# Reading a nanobody interface with MgtE, mutation by mutation

The target is a magnesium transporter MgtE N-terminal domain-containing protein from Bacillus thuringiensis, possibly just one domain of it.

Target sequence: VHELIKNKSYDIAMEMKGFQHKDQISLIKCFPTEKGAKILSYITPEEQYNICTNLPVDKGGELLARQSIDDLVDVILSIHPLQAEKLIQLLS

Starting nanobody: EVQLVESGGGLVQTGDSLRLSCAASGSIDVIKYAAWFRQAPGKQRELVARVLSEDRIKYADFAKVRFTISRDTAKQTVYLQMSSLRPEDTAVYYCAVVEGLRIYWGQGTQVTVSS

In silico complex, binder last:
């Protein structure tokens, strides 16, 4: 049961890796913030950056706020430093 | 409010080892989140290794075997032990620490590996 729930978000993340960035953004917009955040946890830090920084201002910040501090820092340290600074700004 | 000072860089030969140090001071209690980056001439700064809470470590592919990140909380210092150095490791190495969701950077230390 719990694995079925994880596989749903994981399956969505795997399918959307084949999408162009604009379509990935559109897809994430369609989900409630909590579901969107779970989907994002399965994609690469650079894809998380691209999606969150191209959403409406409050939505990107809400998705990032749902990440654990460790996961958020992992993203911040895994992308280009200039991108990391922009990502951090969404949380203010 | 956090200051980072790197040291330990220099000119070495292929196959040599170096240990880089990054001393933290200022408004920091414990180094929880730290990383080493490098920037070679004409290239973008890239992650070498990072450590998260509970010593969860990740290395870039080029660093997995030859480099070790560690930290000494008593000394407020982060280390990068580099072994089997190659000319392509030539770069300025930068320490980074995340505190209060801000990234603090050191000034960088030059590592030059001759053939």
């Amino acid at each position: 049961v719990h694995e079925l729930i994880k596989n749903k978000s994981y399956d969505i993340a795997m399918e959307m890796k084949g999408f162009q960035h604009k379509d990935q953004i559109s897809l994430i917009k369609c989900f409630p913030t909590e579901k969107g955040a779970k989907i994002l946890s399965y994609i690469t830090p650079e894809e998380q950056y691209n999606i969150c920084t191209n959403l409406p201002v409050d939505k990107g910040g809400e998705l990032l706020a749902r990440q654990s501090i460790d996961d958020l820092v992992d993203v911040i340290l895994s992308i280009h430093p200039l991108q990391a600074e922009k990502l951090i700004q969404l949380l203010s | 409010e956090v200051q980072l000072v790197e040291s330990g860089g220099g000119l070495v030969q292929t196959g040599d080892s170096l240990r880089l140090s990054c001393a933290a001071s200022g408004s920091i209690d414990v180094i929880k989140y730290a990383a080493w980056f490098r920037q070679a001439p004409g290239k973008q700064r890239e992650l070498v290794a990072r450590v998260l809470s509970e010593d969860r470590i990740k290395y870039a592919d080029f660093a997995k075997v030859r480099f070790t990140i560690s930290r000494d909380t008593a000394k407020q210092t982060v280390y990068l032990q580099m072994s089997s150095l190659r000319p392509e490791d030539t770069a300025v190495y930068y320490c980074a620490v995340v505190e209060g969701l801000r990234i603090y950077w050191g000034q960088g230390t030059q590592v030059t590996v001759s053939s």

The site is a mostly helical stretch of the target, where acidic Asp70, Asp71 and Asp74 and polar Ser78 lie beside hydrophobic Ile69, Val73, Ile76 and Leu77. It extends to His80, Pro81 and Ile88. Numbering is sequential along each chain and follows no antibody scheme. Every structure and binding effect described here is computed, not measured.

## Design 1

What happens when the starting nanobody takes Ala34Trp in CDR1 and Arg50Tyr in CDR2?

Result: It is predicted to bind more tightly and becomes the running best. Tyr50 replaces arginine's salt bridge to target Asp74 with packing and hydrogen bonds to that residue's side chain and backbone. It also hydrogen-bonds to target Ser78 and still rests against Leu77. Ala34 grazes target Leu77, whereas Trp34 makes no lasting contact.

Binder Ser53 and Arg56 release target Asp70, and Arg56 pairs with Asp71 and Asp74. Tyrosine's ring and hydroxyl plausibly suit this boundary between hydrophobic and polar surface, but neither mutation is tested alone.

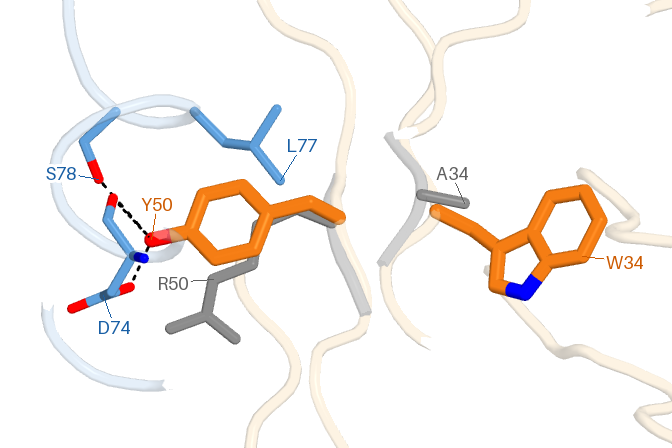
Arg50Tyr and Ala34Trp, with old side chains gray, new ones orange, and target Asp74, Leu77 and Ser78 blue. These views use one predicted model apiece and draw its polar contacts as dashes; the discussion ignores those that don't recur across predictions.

## Design 2

How does the running best respond to Leu52Met in CDR2?

Result: Predicted binding tightens, and this becomes the running best. Met52 keeps leucine's contacts with target Val73 and Asp74 and adds Asp70, perhaps because its unbranched chain reaches farther. The gain comes even though binder Tyr50 loses its hydrogen bonds to target Ser78 and the Asp74 backbone, and binder Arg56 its salt bridge to Asp74.

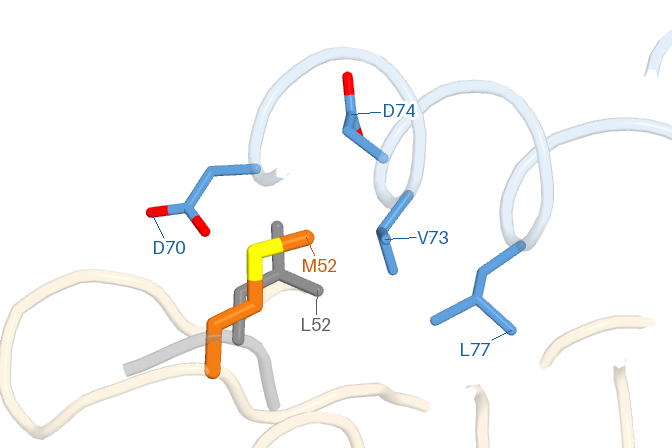
Leu52Met beside target Asp70, Val73, Asp74 and Leu77.

## Design 3

What does the same exchange do in CDR3, as Leu101Met?

Result: Predicted binding is about the same, so the running best stands. Leu101 only brushes target Ile76, Ile88 and Leu91, while Met101 settles against Leu72. One modest hydrophobic contact seems to substitute for another.

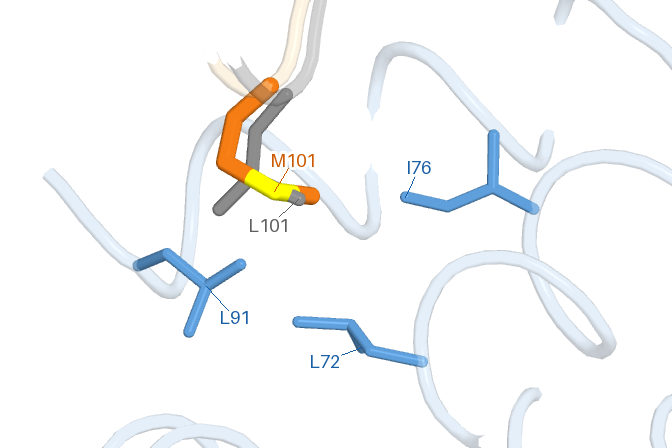
Leu101Met with target Leu72, Ile76 and Leu91.

## Design 4

What follows from Tyr50Leu in CDR2?

Result: The design is predicted to bind far more weakly and is dropped. Tyr50 lies against target Asp74 and Leu77 and hydrogen-bonds to Asp74. The variant has no reliable modelled pose, but leucine lacks both ring and hydroxyl, suggesting that hydrophobicity alone is insufficient here.

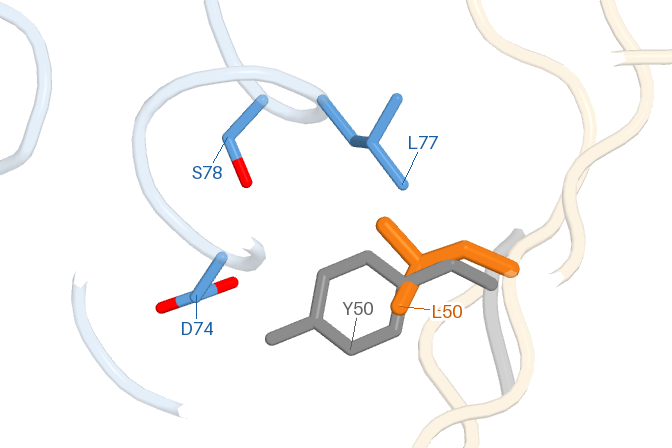
Tyr50Leu near target Asp74, Leu77 and Ser78.

## Design 5

How do Tyr33Val in CDR1 and Tyr50Lys in CDR2 fare together?

Result: Much weaker binding is predicted, and neither is kept. In the running best, Tyr33 covers target Ile69, Asp70 and Val73 and hydrogen-bonds to Asp70, much as Tyr50 engages Asp74. The variant cannot be placed with confidence. Lysine's charge apparently fails to make up for losing both rings, even beside an acidic patch.

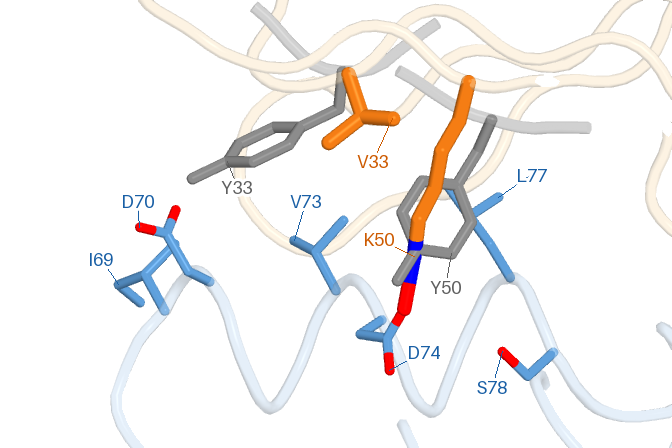
Tyr33Val and Tyr50Lys with target Ile69, Asp70, Val73, Asp74, Leu77 and Ser78.

## Design 6

What is the effect of Val98Ala in CDR3?

Result: This nanobody is predicted to bind far more weakly, so Val98 stays. Valine sits against target Val73 and Leu77. Removing two methyl groups may leave a gap over that hydrophobic patch, though no trustworthy pose is available to confirm it.

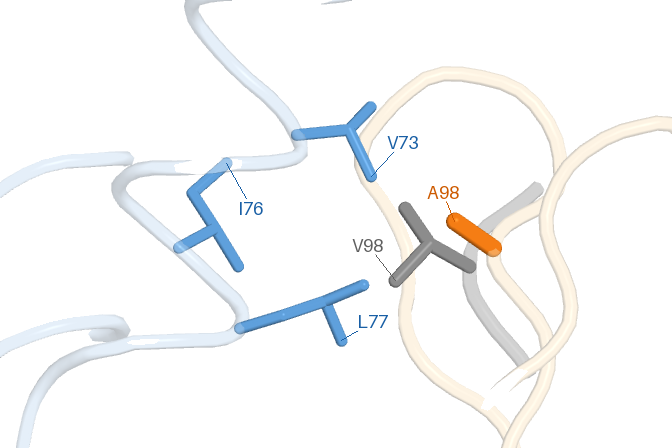
Val98Ala beside target Val73, Ile76 and Leu77.

## Design 7

What if Tyr33Ile in CDR1 accompanies Arg56Phe in CDR2?

Result: Predicted binding weakens greatly, and the pair is discarded. Arg56 leans on target Asp70 and forms a salt bridge with Asp71. Phenylalanine cannot supply that charge, nor isoleucine the hydrogen bond from Tyr33 to Asp70. No convincing complex emerges, and either loss could be responsible.

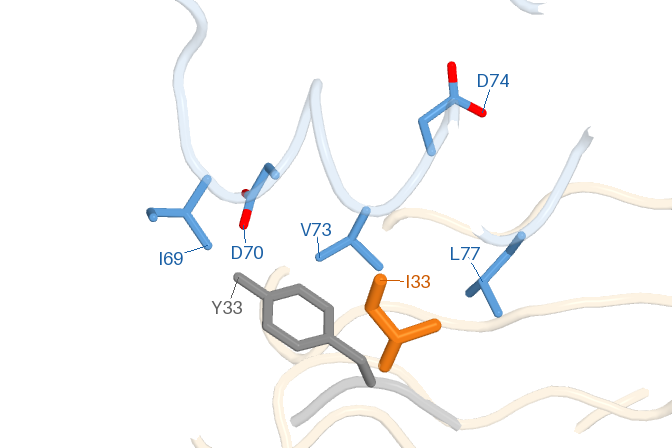
Tyr33Ile, overlaid on the earlier design's pose, with target Ile69, Asp70, Val73, Asp74 and Leu77.

## Design 8

Where do Tyr33Lys in CDR1 and Leu101Phe in CDR3 lead?

Result: The variant is predicted to bind much more weakly and is set aside. It gives up the ring that covers target Ile69, Asp70 and Val73, and enlarges a residue that only skims target Ile76, Ile88 and Leu91. With the pose uncertain, phenylalanine's own effect is unknown.

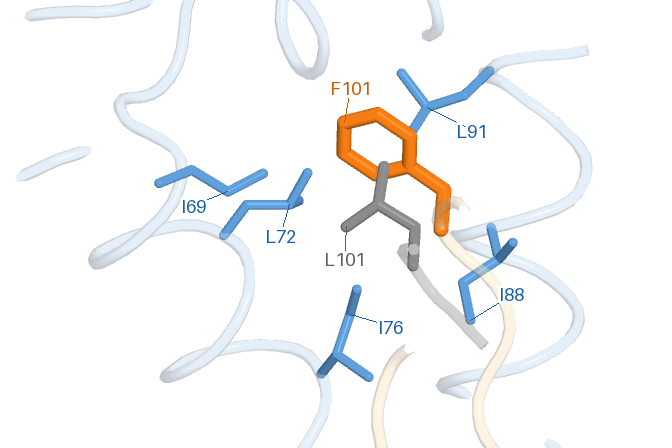
Leu101Phe among target Ile69, Leu72, Ile76, Ile88 and Leu91.

## Design 9

How does CDR2 respond to Arg56Gln with Lys58Leu?

Result: Binding is predicted to be far weaker, leaving the running best unchanged. Arg56 pairs with target Asp71, while Lys58 pairs with target Asp74 and hydrogen-bonds to Ser78. The variant finds no dependable pose. Removing two positive charges that face an acidic surface is a likely cause, though their shares cannot be separated.

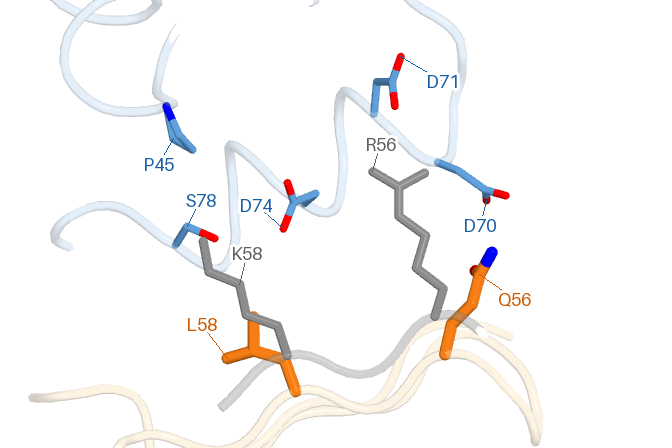
Lys58Leu and Arg56Gln with target Pro45, Asp70, Asp71, Asp74 and Ser78.

## Design 10

What does Tyr33Thr in CDR1 do alone?

Result: The design is predicted to bind more weakly, so tyrosine stays. Thr33 merely grazes target Val73 and Leu77, giving up tyrosine's contacts with Ile69 and Asp70. Binder Lys32 also loses its salt bridge to Asp70. Threonine has a hydroxyl, but probably too little reach to use it as tyrosine does.

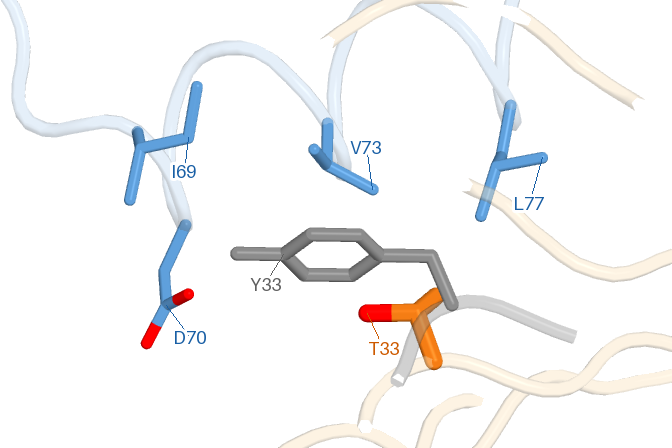
Tyr33Thr near target Ile69, Asp70, Val73 and Leu77.

## Design 11

What comes of combining Tyr33Asp and Ala35Gly in CDR1?

Result: Predicted binding falls sharply, and both are dropped. Aspartate may be repelled by target Asp70, tyrosine's hydrogen-bond partner, while glycine removes the methyl group resting on target Leu77. Without a credible pose or separate tests, both explanations remain tentative.

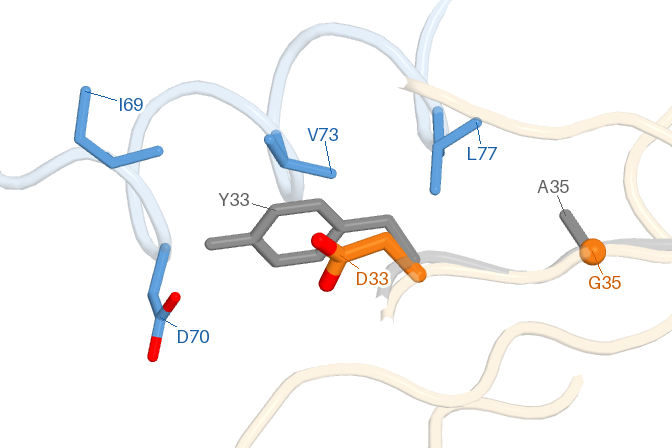
Tyr33Asp and Ala35Gly, overlaid on the earlier design's pose, with target Ile69, Asp70, Val73 and Leu77.

## Design 12

How do Tyr33Pro in CDR1 and Arg56Ser in CDR2 affect binding?

Result: The nanobody is predicted to bind far more weakly and is not kept. Of tyrosine's target partners, Pro33 retains only Val73, and Ser56 loses arginine's hold on Asp70 and Asp71. Binder Lys32 releases target Asp70, and binder Met52 leaves Asp74. The binder's Glu54 now sits near Asp70, possibly adding repulsion to the lost attraction.

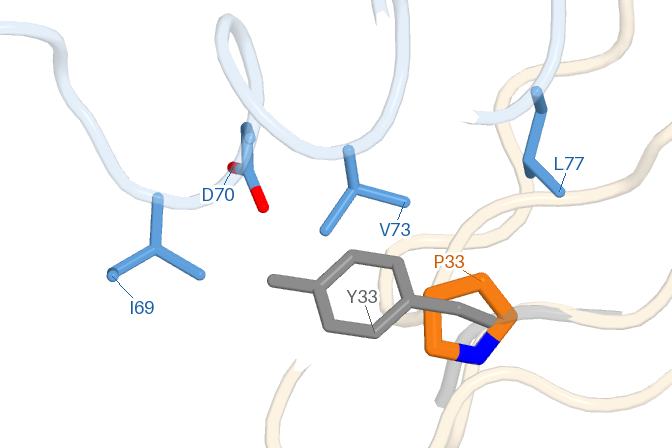
Tyr33Pro beside target Ile69, Asp70, Val73 and Leu77.

## Design 13

What if Arg56Ser is instead paired with Leu101Met in CDR3?

Result: Weaker binding is predicted, and the running best holds. Ser56 again makes no stable contact, while Met101 meets target Leu72. Target Asp70 gains a hydrogen bond from binder Ser53 but loses its salt bridge with Lys32 and its packing with Tyr33. Since Leu101Met alone is about neutral, losing arginine's charge and reach probably explains the decline.

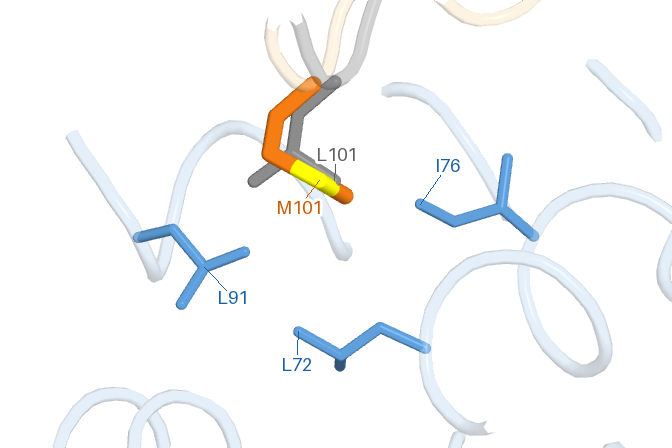
Leu101Met near target Leu72, Ile76 and Leu91.

## Design 14

What happens with Tyr50Glu in CDR2 and Val98Leu in CDR3?

Result: This design is predicted to bind much more weakly and is discarded. Glutamate puts a negative charge where tyrosine hydrogen-bonds to target Asp74, and leucine may crowd valine's place against target Val73 and Leu77. The pose is unresolved, and neither mutation can be singled out.

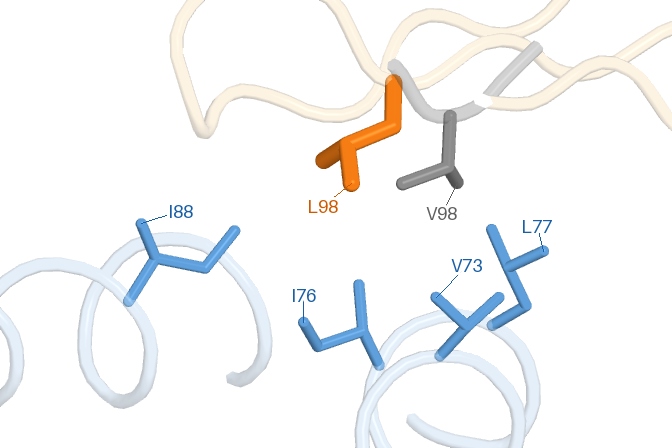
Val98Leu with target Val73, Ile76, Leu77 and Ile88.

## Design 15

How do Leu101Met and Ile103Val fare together in CDR3?

Result: Predicted binding hardly changes, and neither is carried forward. Met101 again reaches target Leu72, while the shorter Val103 only brushes target Ile76 and Ile88, where isoleucine fits closely. This part of the interface appears tolerant of conservative hydrophobic exchanges.

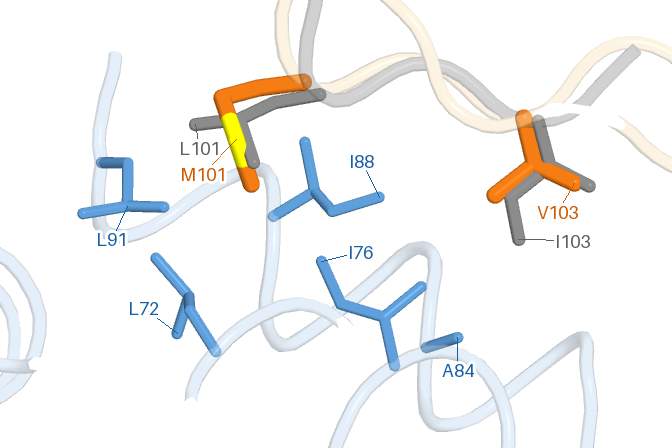
Leu101Met and Ile103Val with target Leu72, Ile76, Ala84, Ile88 and Leu91.

## Design 16

What is the effect of Tyr50His with Lys58Arg in CDR2?

Result: The variant is predicted to bind more weakly and is set aside. His50 keeps tyrosine's contacts with target Asp74 and Leu77 and adds a hydrogen bond to Ser78. Arg58 reproduces lysine's bonds to Asp74 and Ser78, and binder Arg56 gains a salt bridge to Asp74. These contacts do not explain the decline.

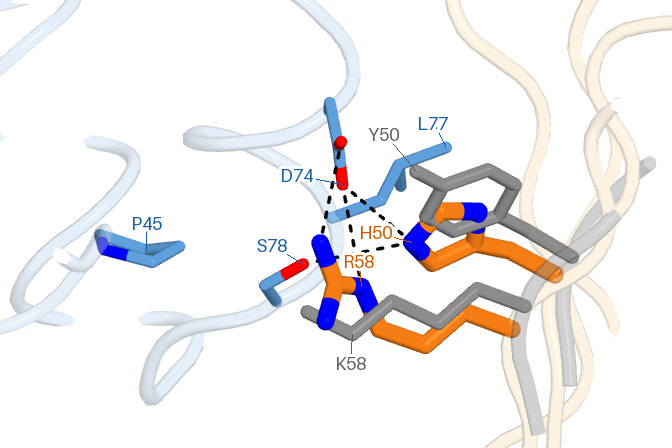
Tyr50His and Lys58Arg beside target Pro45, Asp74, Leu77 and Ser78.

## Design 17

What does Tyr33Lys in CDR1 do by itself?

Result: Far weaker binding is predicted, so Tyr33 stays. Lys33 touches target Val73 but loses Ile69 and Asp70, forming no salt bridge despite its charge. Binder Lys32 also parts from target Asp70, and binder Trp105 from target Pro81. The ring may help seat the wider interface, and this mutation alone could account for design 8.

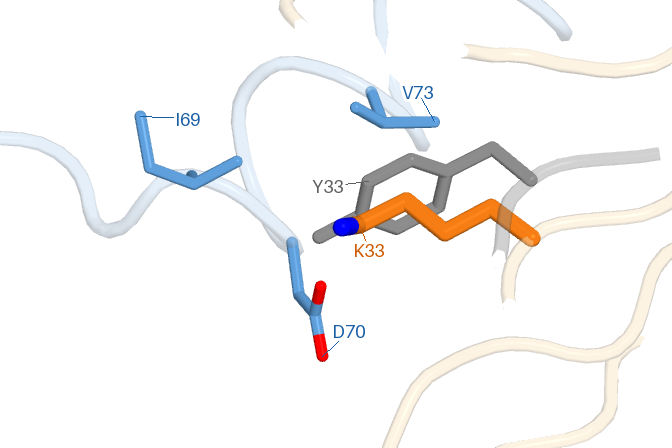
Tyr33Lys with target Ile69, Asp70 and Val73.

## The overall best

Design 2, carrying Ala34Trp, Arg50Tyr and Leu52Met, is the best overall. It is predicted to bind far more tightly than the starting nanobody, with moderate confidence in its modelled interface.

Final sequence: EVQLVESGGGLVQTGDSLRLSCAASGSIDVIKYWAWFRQAPGKQRELVAYVMSEDRIKYADFAKVRFTISRDTAKQTVYLQMSSLRPEDTAVYYCAVVEGLRIYWGQGTQVTVSS

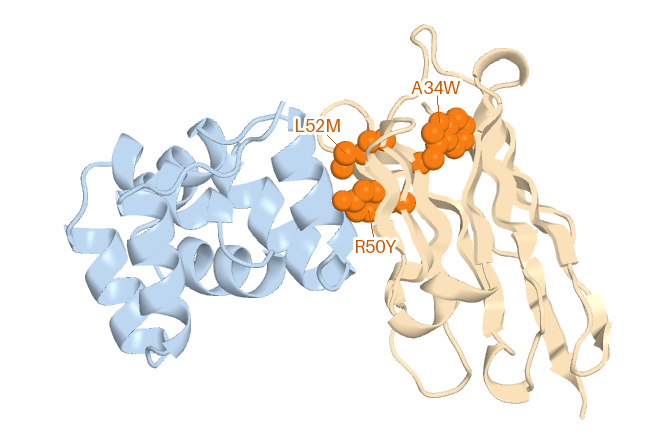
The whole final complex, with the target pale blue, the binder pale orange and side chains that differ from the start as orange spheres.

## What this target wants

The predictions favor tyrosines at binder positions 33 and 50, each combining hydrophobic packing with a hydrogen bond to a target aspartate, Asp70 and Asp74 respectively. They prefer methionine to leucine at 52, and valine to alanine at 98, over target Val73 and Leu77. Long, positive side chains complement the acidic patch, with binder Lys32, Arg56 and Lys58 pairing with target Asp70, Asp71 and Asp74 in that order.

Binder Ala35 and framework Phe37, Gln44, Arg45 and Trp105 add packing around target Leu77, His80 and Pro81, though none is tested alone. Binder positions 101 and 103 accept the conservative exchanges tried, without predicted gain.

The predictions argue against replacing either tyrosine, shrinking Val98 or stripping positive charge from CDR2. Less directly, they discourage placing acidic residues opposite the target's aspartates.